The target is the molybdopterin synthase catalytic subunit of Dictyostelium discoideum.

Target sequence: MSKESRIFIEISENIIDLNYWYKIVSDDSSGATSSFLGTTRNEFKGKSVERLEYETYEPMAIKEIEKICKTILNGFENDIKKIGIVHRIGNVPVGESSILIVISSGHRKSSLEAVHYAIDTIKSTVPIWKKEFYTDGSENQWKGNCESCHFNNNNHPH

Starting minibinder sequence: MTFNEVKKKVYKRAFEVTDDESLPEEYQISADYPKIIFDNIDKEDTFDDLYEYAMEKIDELEKKIEEAKQ

Predicted structure:
């Protein structure tokens, strides 16, 4: 399988450098570049958030993100030029960003819609999970020795 | 084992079983299979029980893949 020269994907512990990524997707034939930046908010379900912690199995996450990027390149009337996606892992405090999607295109409609598709599809299909840590010292995780914990709210949807 | 440790190990195993472009498209690597396992599991199981259940389901997938190659 040949490497796609228009797709740039990174899983990283480092703070996201917006200028670097905008440059990565620059293209002389592009009339528009659109982006989504996901940032840790200070609130979740009524509790004050201190930070998020992200984890993944990187080879599968990269593979799934690559599939999304290839779908985007094959769509949008071939108007997409380059796609950059970086997701952080590890500690992401309030105010820091966990994900950047940046997409260049010939015309603005394509990159705006592609960014929307990319973030929705990443959130629904890419196995990157998080844990919330709250300012009161609690955390949103399975409790220790969690023999009675449930994964979903549907009664055994089998 | 923690829930995140279980997830990481299960996704790793699923990747290893299905990371082969020569497979029929229905068996090629997809996060959907492990996601379906985790979305449908009763949270009252221990994390060790969850791990063993998920690995059994991936072993079933692997067997189907081997049968499809014949």
């Amino acid at each position: 399988m040949s490497k796609e020269s228009r797709i740039f994907i990174e899983i990283s512990e480092n703070i996201i450098d917006l200028n670097y990524w905008y440059k990565i997707v620059s293209d002389d034939s592009s009339g528009a570049t659109s982006s989504f930046l996901g940032t840790t908010r200070n609130e979740f379900k009524g509790k004050s958030v201190e930070r998020l912690e992200y984890e993944t199995y990187e080879p599968m996450a990269i593979k799934e993100i690559e599939k999304i990027c290839k779908t985007i390149l094959n769509g949008f009337e071939n108007d997409i030029k380059k796609i950059g996606i970086v997701h952080r892992i590890g500690n992401v405090p309030v105010g820091e960003s966990s994900i950047l999607i940046v997409i260049s295109s010939g015309h603005r409609k394509s990159s705006l819609e592609a960014v929307h598709y990319a973030i929705d599809t990443i959130k629904s299909t890419v196995p990157i999970w998080k844990k919330e840590f709250y300012t009161d010292g609690s955390e949103n995780q399975w409790k220790g020795n969690c023999e009675s914990c449930h994964f979903n709210n549907n009664n055994h949807p089998h | 084992m923690t829930f995140n440790e279980v997830k990481k190990k299960v996704y790793k195993r699923a990747f290893e079983v299905t990371d082969d472009e020569s497979l029929p498209e229905e068996y090629q690597i997809s996060a959907d299979y492990p996601k379906i396992i985790f979305d449908n599991i009763d949270k009252e199981d221990t994390f060790d029980d969850l791990y063993e259940y998920a690995m059994e389901k991936i072993d079933e997938l692997e067997k189907k893949i081997e049968e499809a190659k014949q």

All structures and binding effects are computed predictions, not measurements.

The first mutant carries Y11I and I29W. In the starting binder, Y11 on helix 1 rests against target M60, P127 and W129, while loop residue I29 touches target M60 and K63 and makes a backbone hydrogen bond with K67. Predicted binding is essentially unchanged, so the starting design remains the current lead. The smaller I11 loses P127, and W29 trades K63 and K67 for a hydrogen bond to target E64. Gains and losses may cancel.

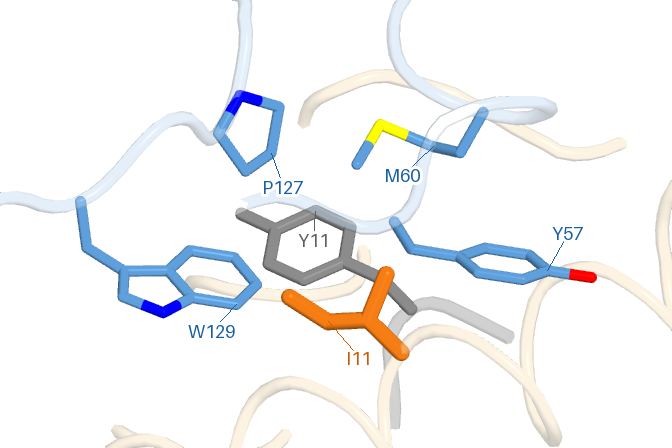
Y11I beside target Y57, M60, P127 and W129, with the old side chain gray, the new one orange and target residues blue. The close-ups each come from a single predicted structure, whose polar contacts are dashed; the text follows the consensus of the predictions, so the two can differ.

Next come N4L and F47Y. N4, on helix 1, hydrogen-bonds to target E55 and W129, and F47, on helix 3, contacts target W142. The mutant is predicted to bind more tightly and becomes the lead. L4 lies against E55, W129 and W142, and Y47 hydrogen-bonds to target Q141. Leucine plausibly suits the tryptophan rings and tyrosine adds a useful hydroxyl, but their contributions cannot be separated.

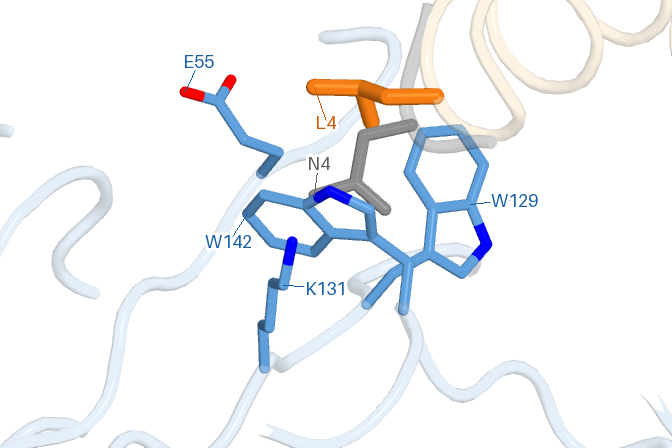
N4L among target E55, W129, K131 and W142.

D19W and Y47G alter a loop aspartate that grazes target K63 and the tyrosine bonded to target Q141. The calculation disfavors the pair. W19 reaches target K63 and K67, but G47 makes no lasting contact, and binder F3 leaves target Q141 and W142. Glycine removes the hydrogen bond and may loosen helix 3, perhaps outweighing anything the tryptophan adds.

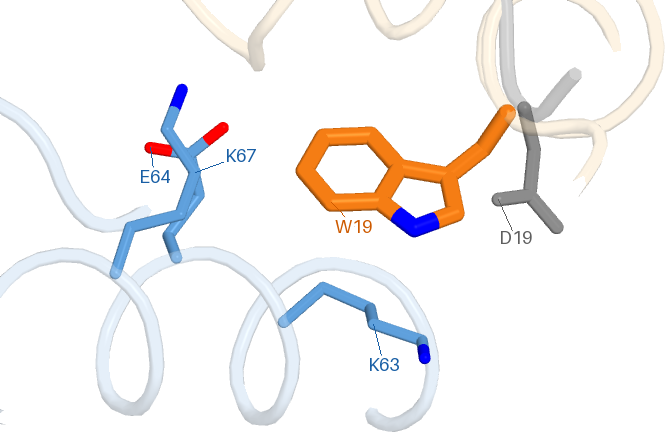
D19W with target K63, E64 and K67.

S30K and E44V both fall in binder loops. S30 only brushes target M60, E64 and K67, and E44 has no stable partner on the target. This mutant scores level with the current lead and is not kept. K30 stays peripheral and V44 makes no contact, which may explain the indifference, although binder A31 loses its backbone hydrogen bond with E64.

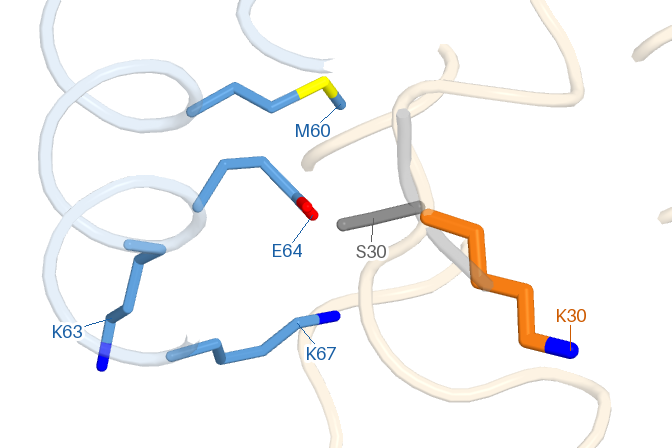
S30K near target M60, K63, E64 and K67.

On helix 1, Y11F is paired with A14L. In the current lead, Y11 touches target Y57, M60, P127 and W129, while A14 just reaches M60. The mutant is predicted to bind more weakly. F11 keeps the same neighbors and L14 gains none, but the binder shifts and its L4 loses W129. Either the missing hydroxyl or the added bulk at position 14 could be responsible.

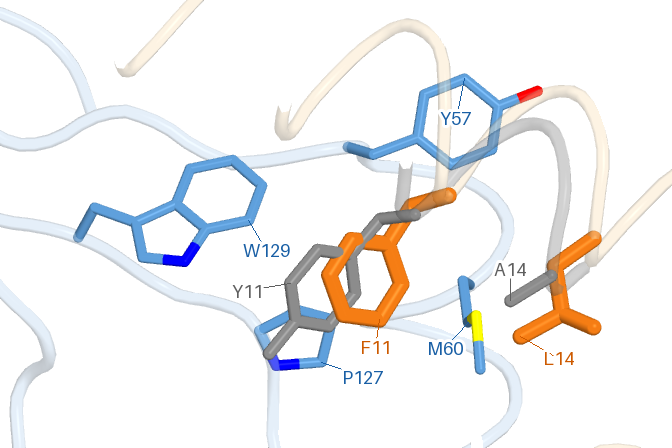
Y11F and A14L with target Y57, M60, P127 and W129.

Now consider F15M with D39Y. F15, on helix 1, spreads across target Y57, P59, M60 and K63, whereas D39, on helix 2, has no regular target contact. This mutant scores far below the current lead. M15 loses K63, Y39 finds no partner, and binder K8 no longer lies against target E55. A flat, rigid ring probably fits this patch better than flexible methionine, though D39Y may share the blame.

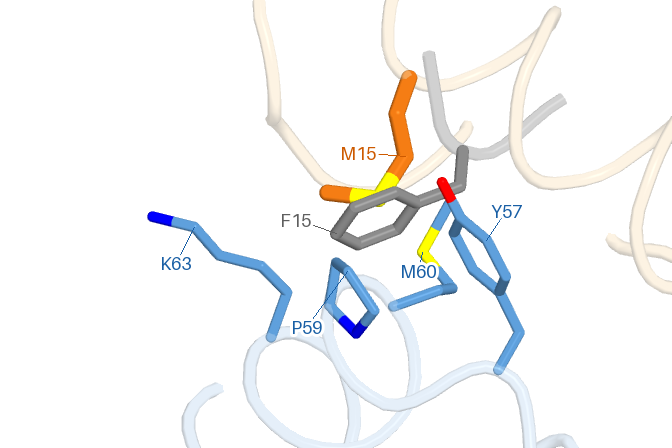
F15M against target Y57, P59, M60 and K63, with the old binder overlaid on the new pose.

F38L and D39E change adjacent helix 2 residues, neither of which engages the target. The calculation slightly favors this mutant, making it the new lead. Binder P34 now meets target M60, while binder F3 loses target W142. L38 and E39 themselves stay off the target, so any benefit is presumably indirect.

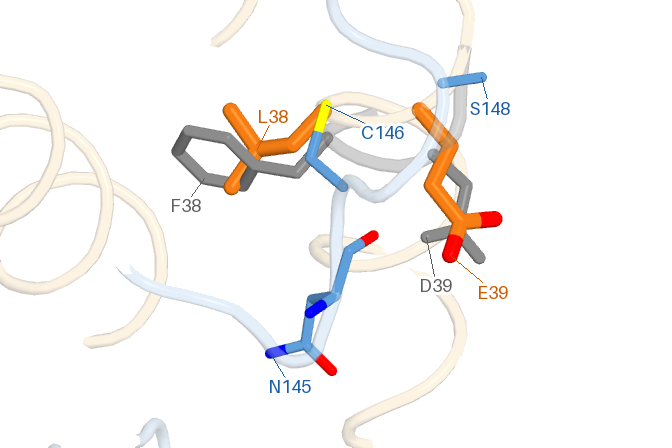
F38L and D39E with target N145, C146 and S148.

D32S and N40Q also replace helix 2 residues without steady target partners. Predicted binding is slightly worse. S32 remains uninvolved, Q40 skims target S148, and binder K8 loses its packing against target E55 as binder F3 gains contacts. These changes give no clear explanation.

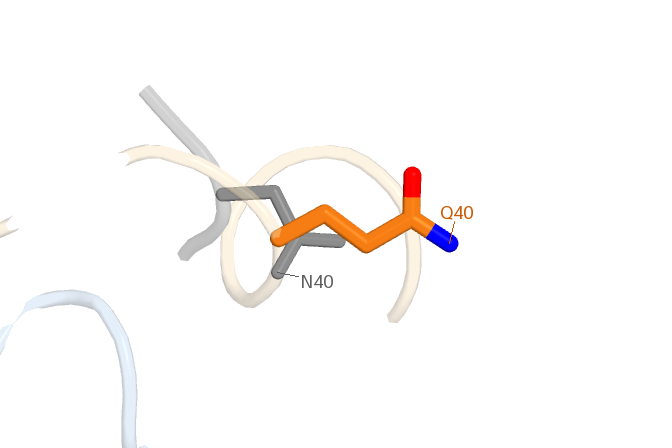
N40Q, with no target residue close enough to draw.

D32S appears again, now with I41Q, which replaces a helix 2 isoleucine resting on target F151. The calculation shows no real preference, and the lead stays. Neither new residue holds on to the target, but binder K35 gains contact with target C146 and a hydrogen bond to target H150, possibly offsetting the lost hydrophobic contact.

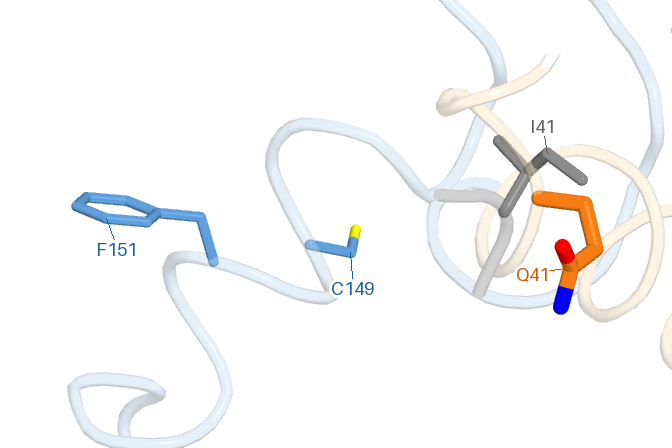
I41Q beside target C149 and F151.

Another mutant combines N40Q and I41Q, changing the uninvolved asparagine and the isoleucine on target F151. It scores below the current lead. Neither glutamine contacts the target consistently, and binder F15 loses target K63. Among these overlapping pairs, both containing N40Q fall behind, which suggests that it is the unfavorable mutation.

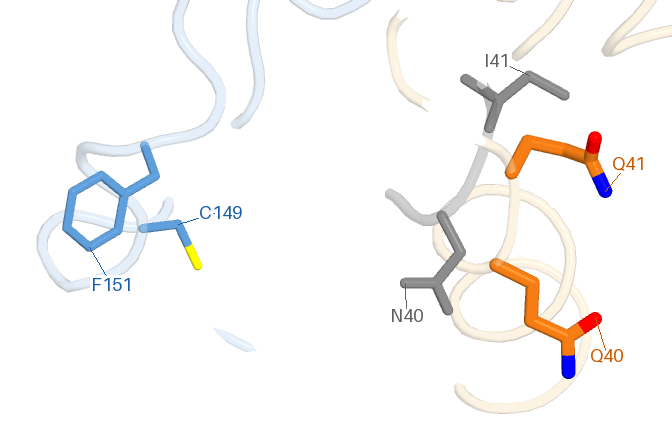
N40Q and I41Q with target C149 and F151.

L4M and T46Y replace the leucine nestled against target E55, W129 and W142, and a loop threonine with no target partner. The mutant is predicted to bind worse. M4 keeps the same neighbors, Y46 acquires none, and binder E39 even gains hydrogen bonds. The contacts do not explain the decline, though methionine's flexibility or a disturbed loop might.

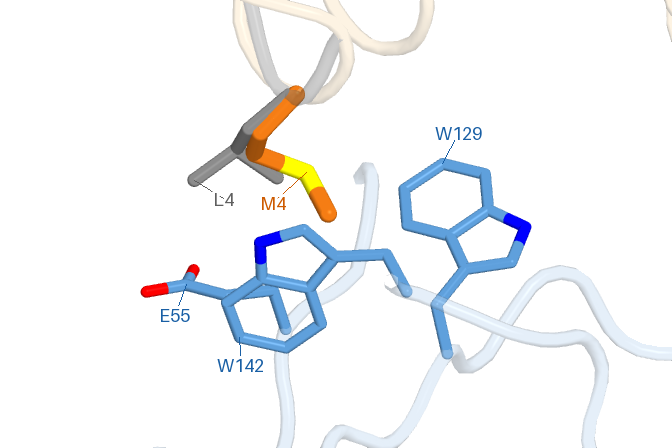
L4M among target E55, W129 and W142, with the old binder overlaid on the new pose.

Take K35Q with L50Y. K35, on helix 2, hydrogen-bonds to the backbone of target S124, and L50, on helix 3, touches target F151. This combination is disfavored by the calculation. Both interactions disappear: Q35 only grazes target C149, and Y50 has no lasting contact. Glutamine may be too short to reach S124, or tyrosine too large for leucine's place.

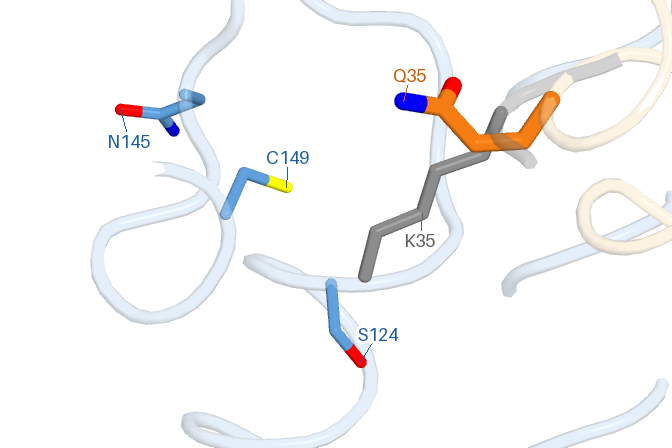
K35Q near target S124, N145 and C149.

K35L and E39D change the same lysine, bonded to target S124, and return the noncontacting E39 to aspartate. Predicted binding is much weaker. L35 lies against target H150 and H158, and D39 against H158, while binder A31 and P34 leave target M60. Earlier leads tolerate D39, so K35L is the likelier cause: a leucine side chain cannot donate the hydrogen bond that may position helix 2.

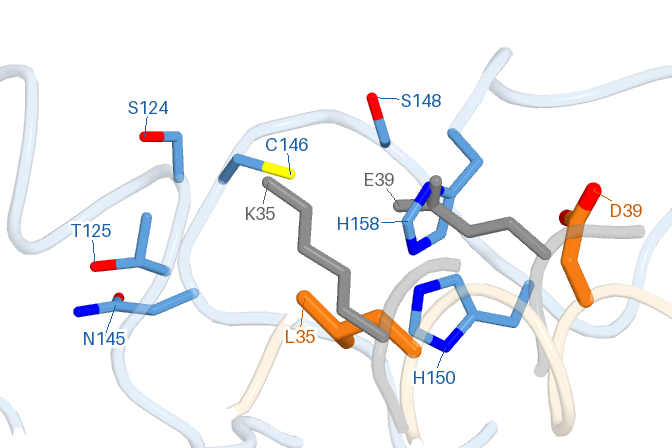
K35L and E39D with target residues including S124, H150 and H158.

I41Q is next paired with E44F. Binder I41 contacts target F151, while loop residue E44 makes no steady contact. The mutant scores slightly above the current lead and replaces it. The pose shifts, but neither Q41 nor F44 engages the target, leaving the gain unexplained. The other I41Q mutants bring no improvement, which hints at E44F without isolating it.

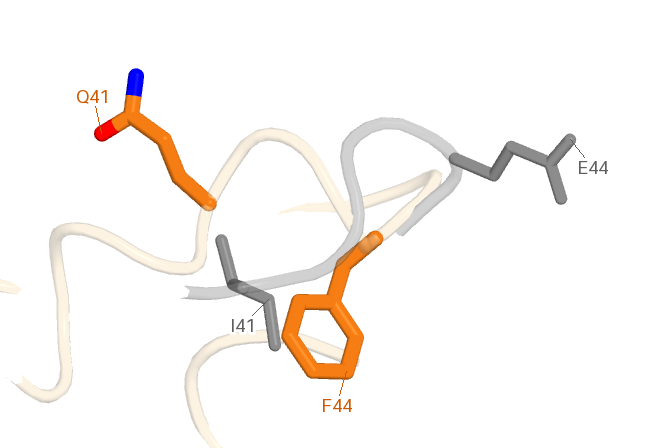
I41Q and E44F, with the old binder overlaid on the new pose and no target residue close enough to draw.

The best design overall carries N4L, F38L, D39E, I41Q, E44F and F47Y. It is predicted to bind far better than the starting binder, with moderate confidence in the modelled interface.

Final sequence: MTFLEVKKKVYKRAFEVTDDESLPEEYQISADYPKIILENQDKFDTYDDLYEYAMEKIDELEKKIEEAKQ

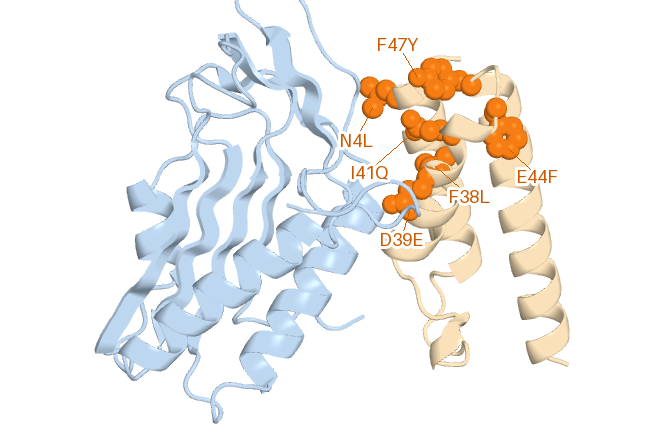
The final complex, with the target pale blue, the binder pale orange and mutated side chains as orange spheres.

The predictions favor a binder whose helix 1 lays hydrophobic and aromatic side chains across target Y57, P59, M60, P127, W129 and W142. That means leucine at binder position 4, tyrosine at 11 and phenylalanine at 15, supported by K7 and K12 against the target's rings and by a salt bridge from K8 to target E55. Binder I29, A31 and P34 gather around target M60, with I29 and A31 adding backbone hydrogen bonds to target K67 and E64. Tyrosine at binder position 47 supplies a hydrogen bond to target Q141. Lysine at 35 also appears worth keeping, although its bond to target S124 is not among the final design's main contacts.

The calculation disfavors mutants with methionine at binder position 4 or 15, glycine at 47, glutamine at 40, a replacement for K35, or Y11F together with A14L. Because every mutation comes with a partner, these preferences for single positions remain inferences.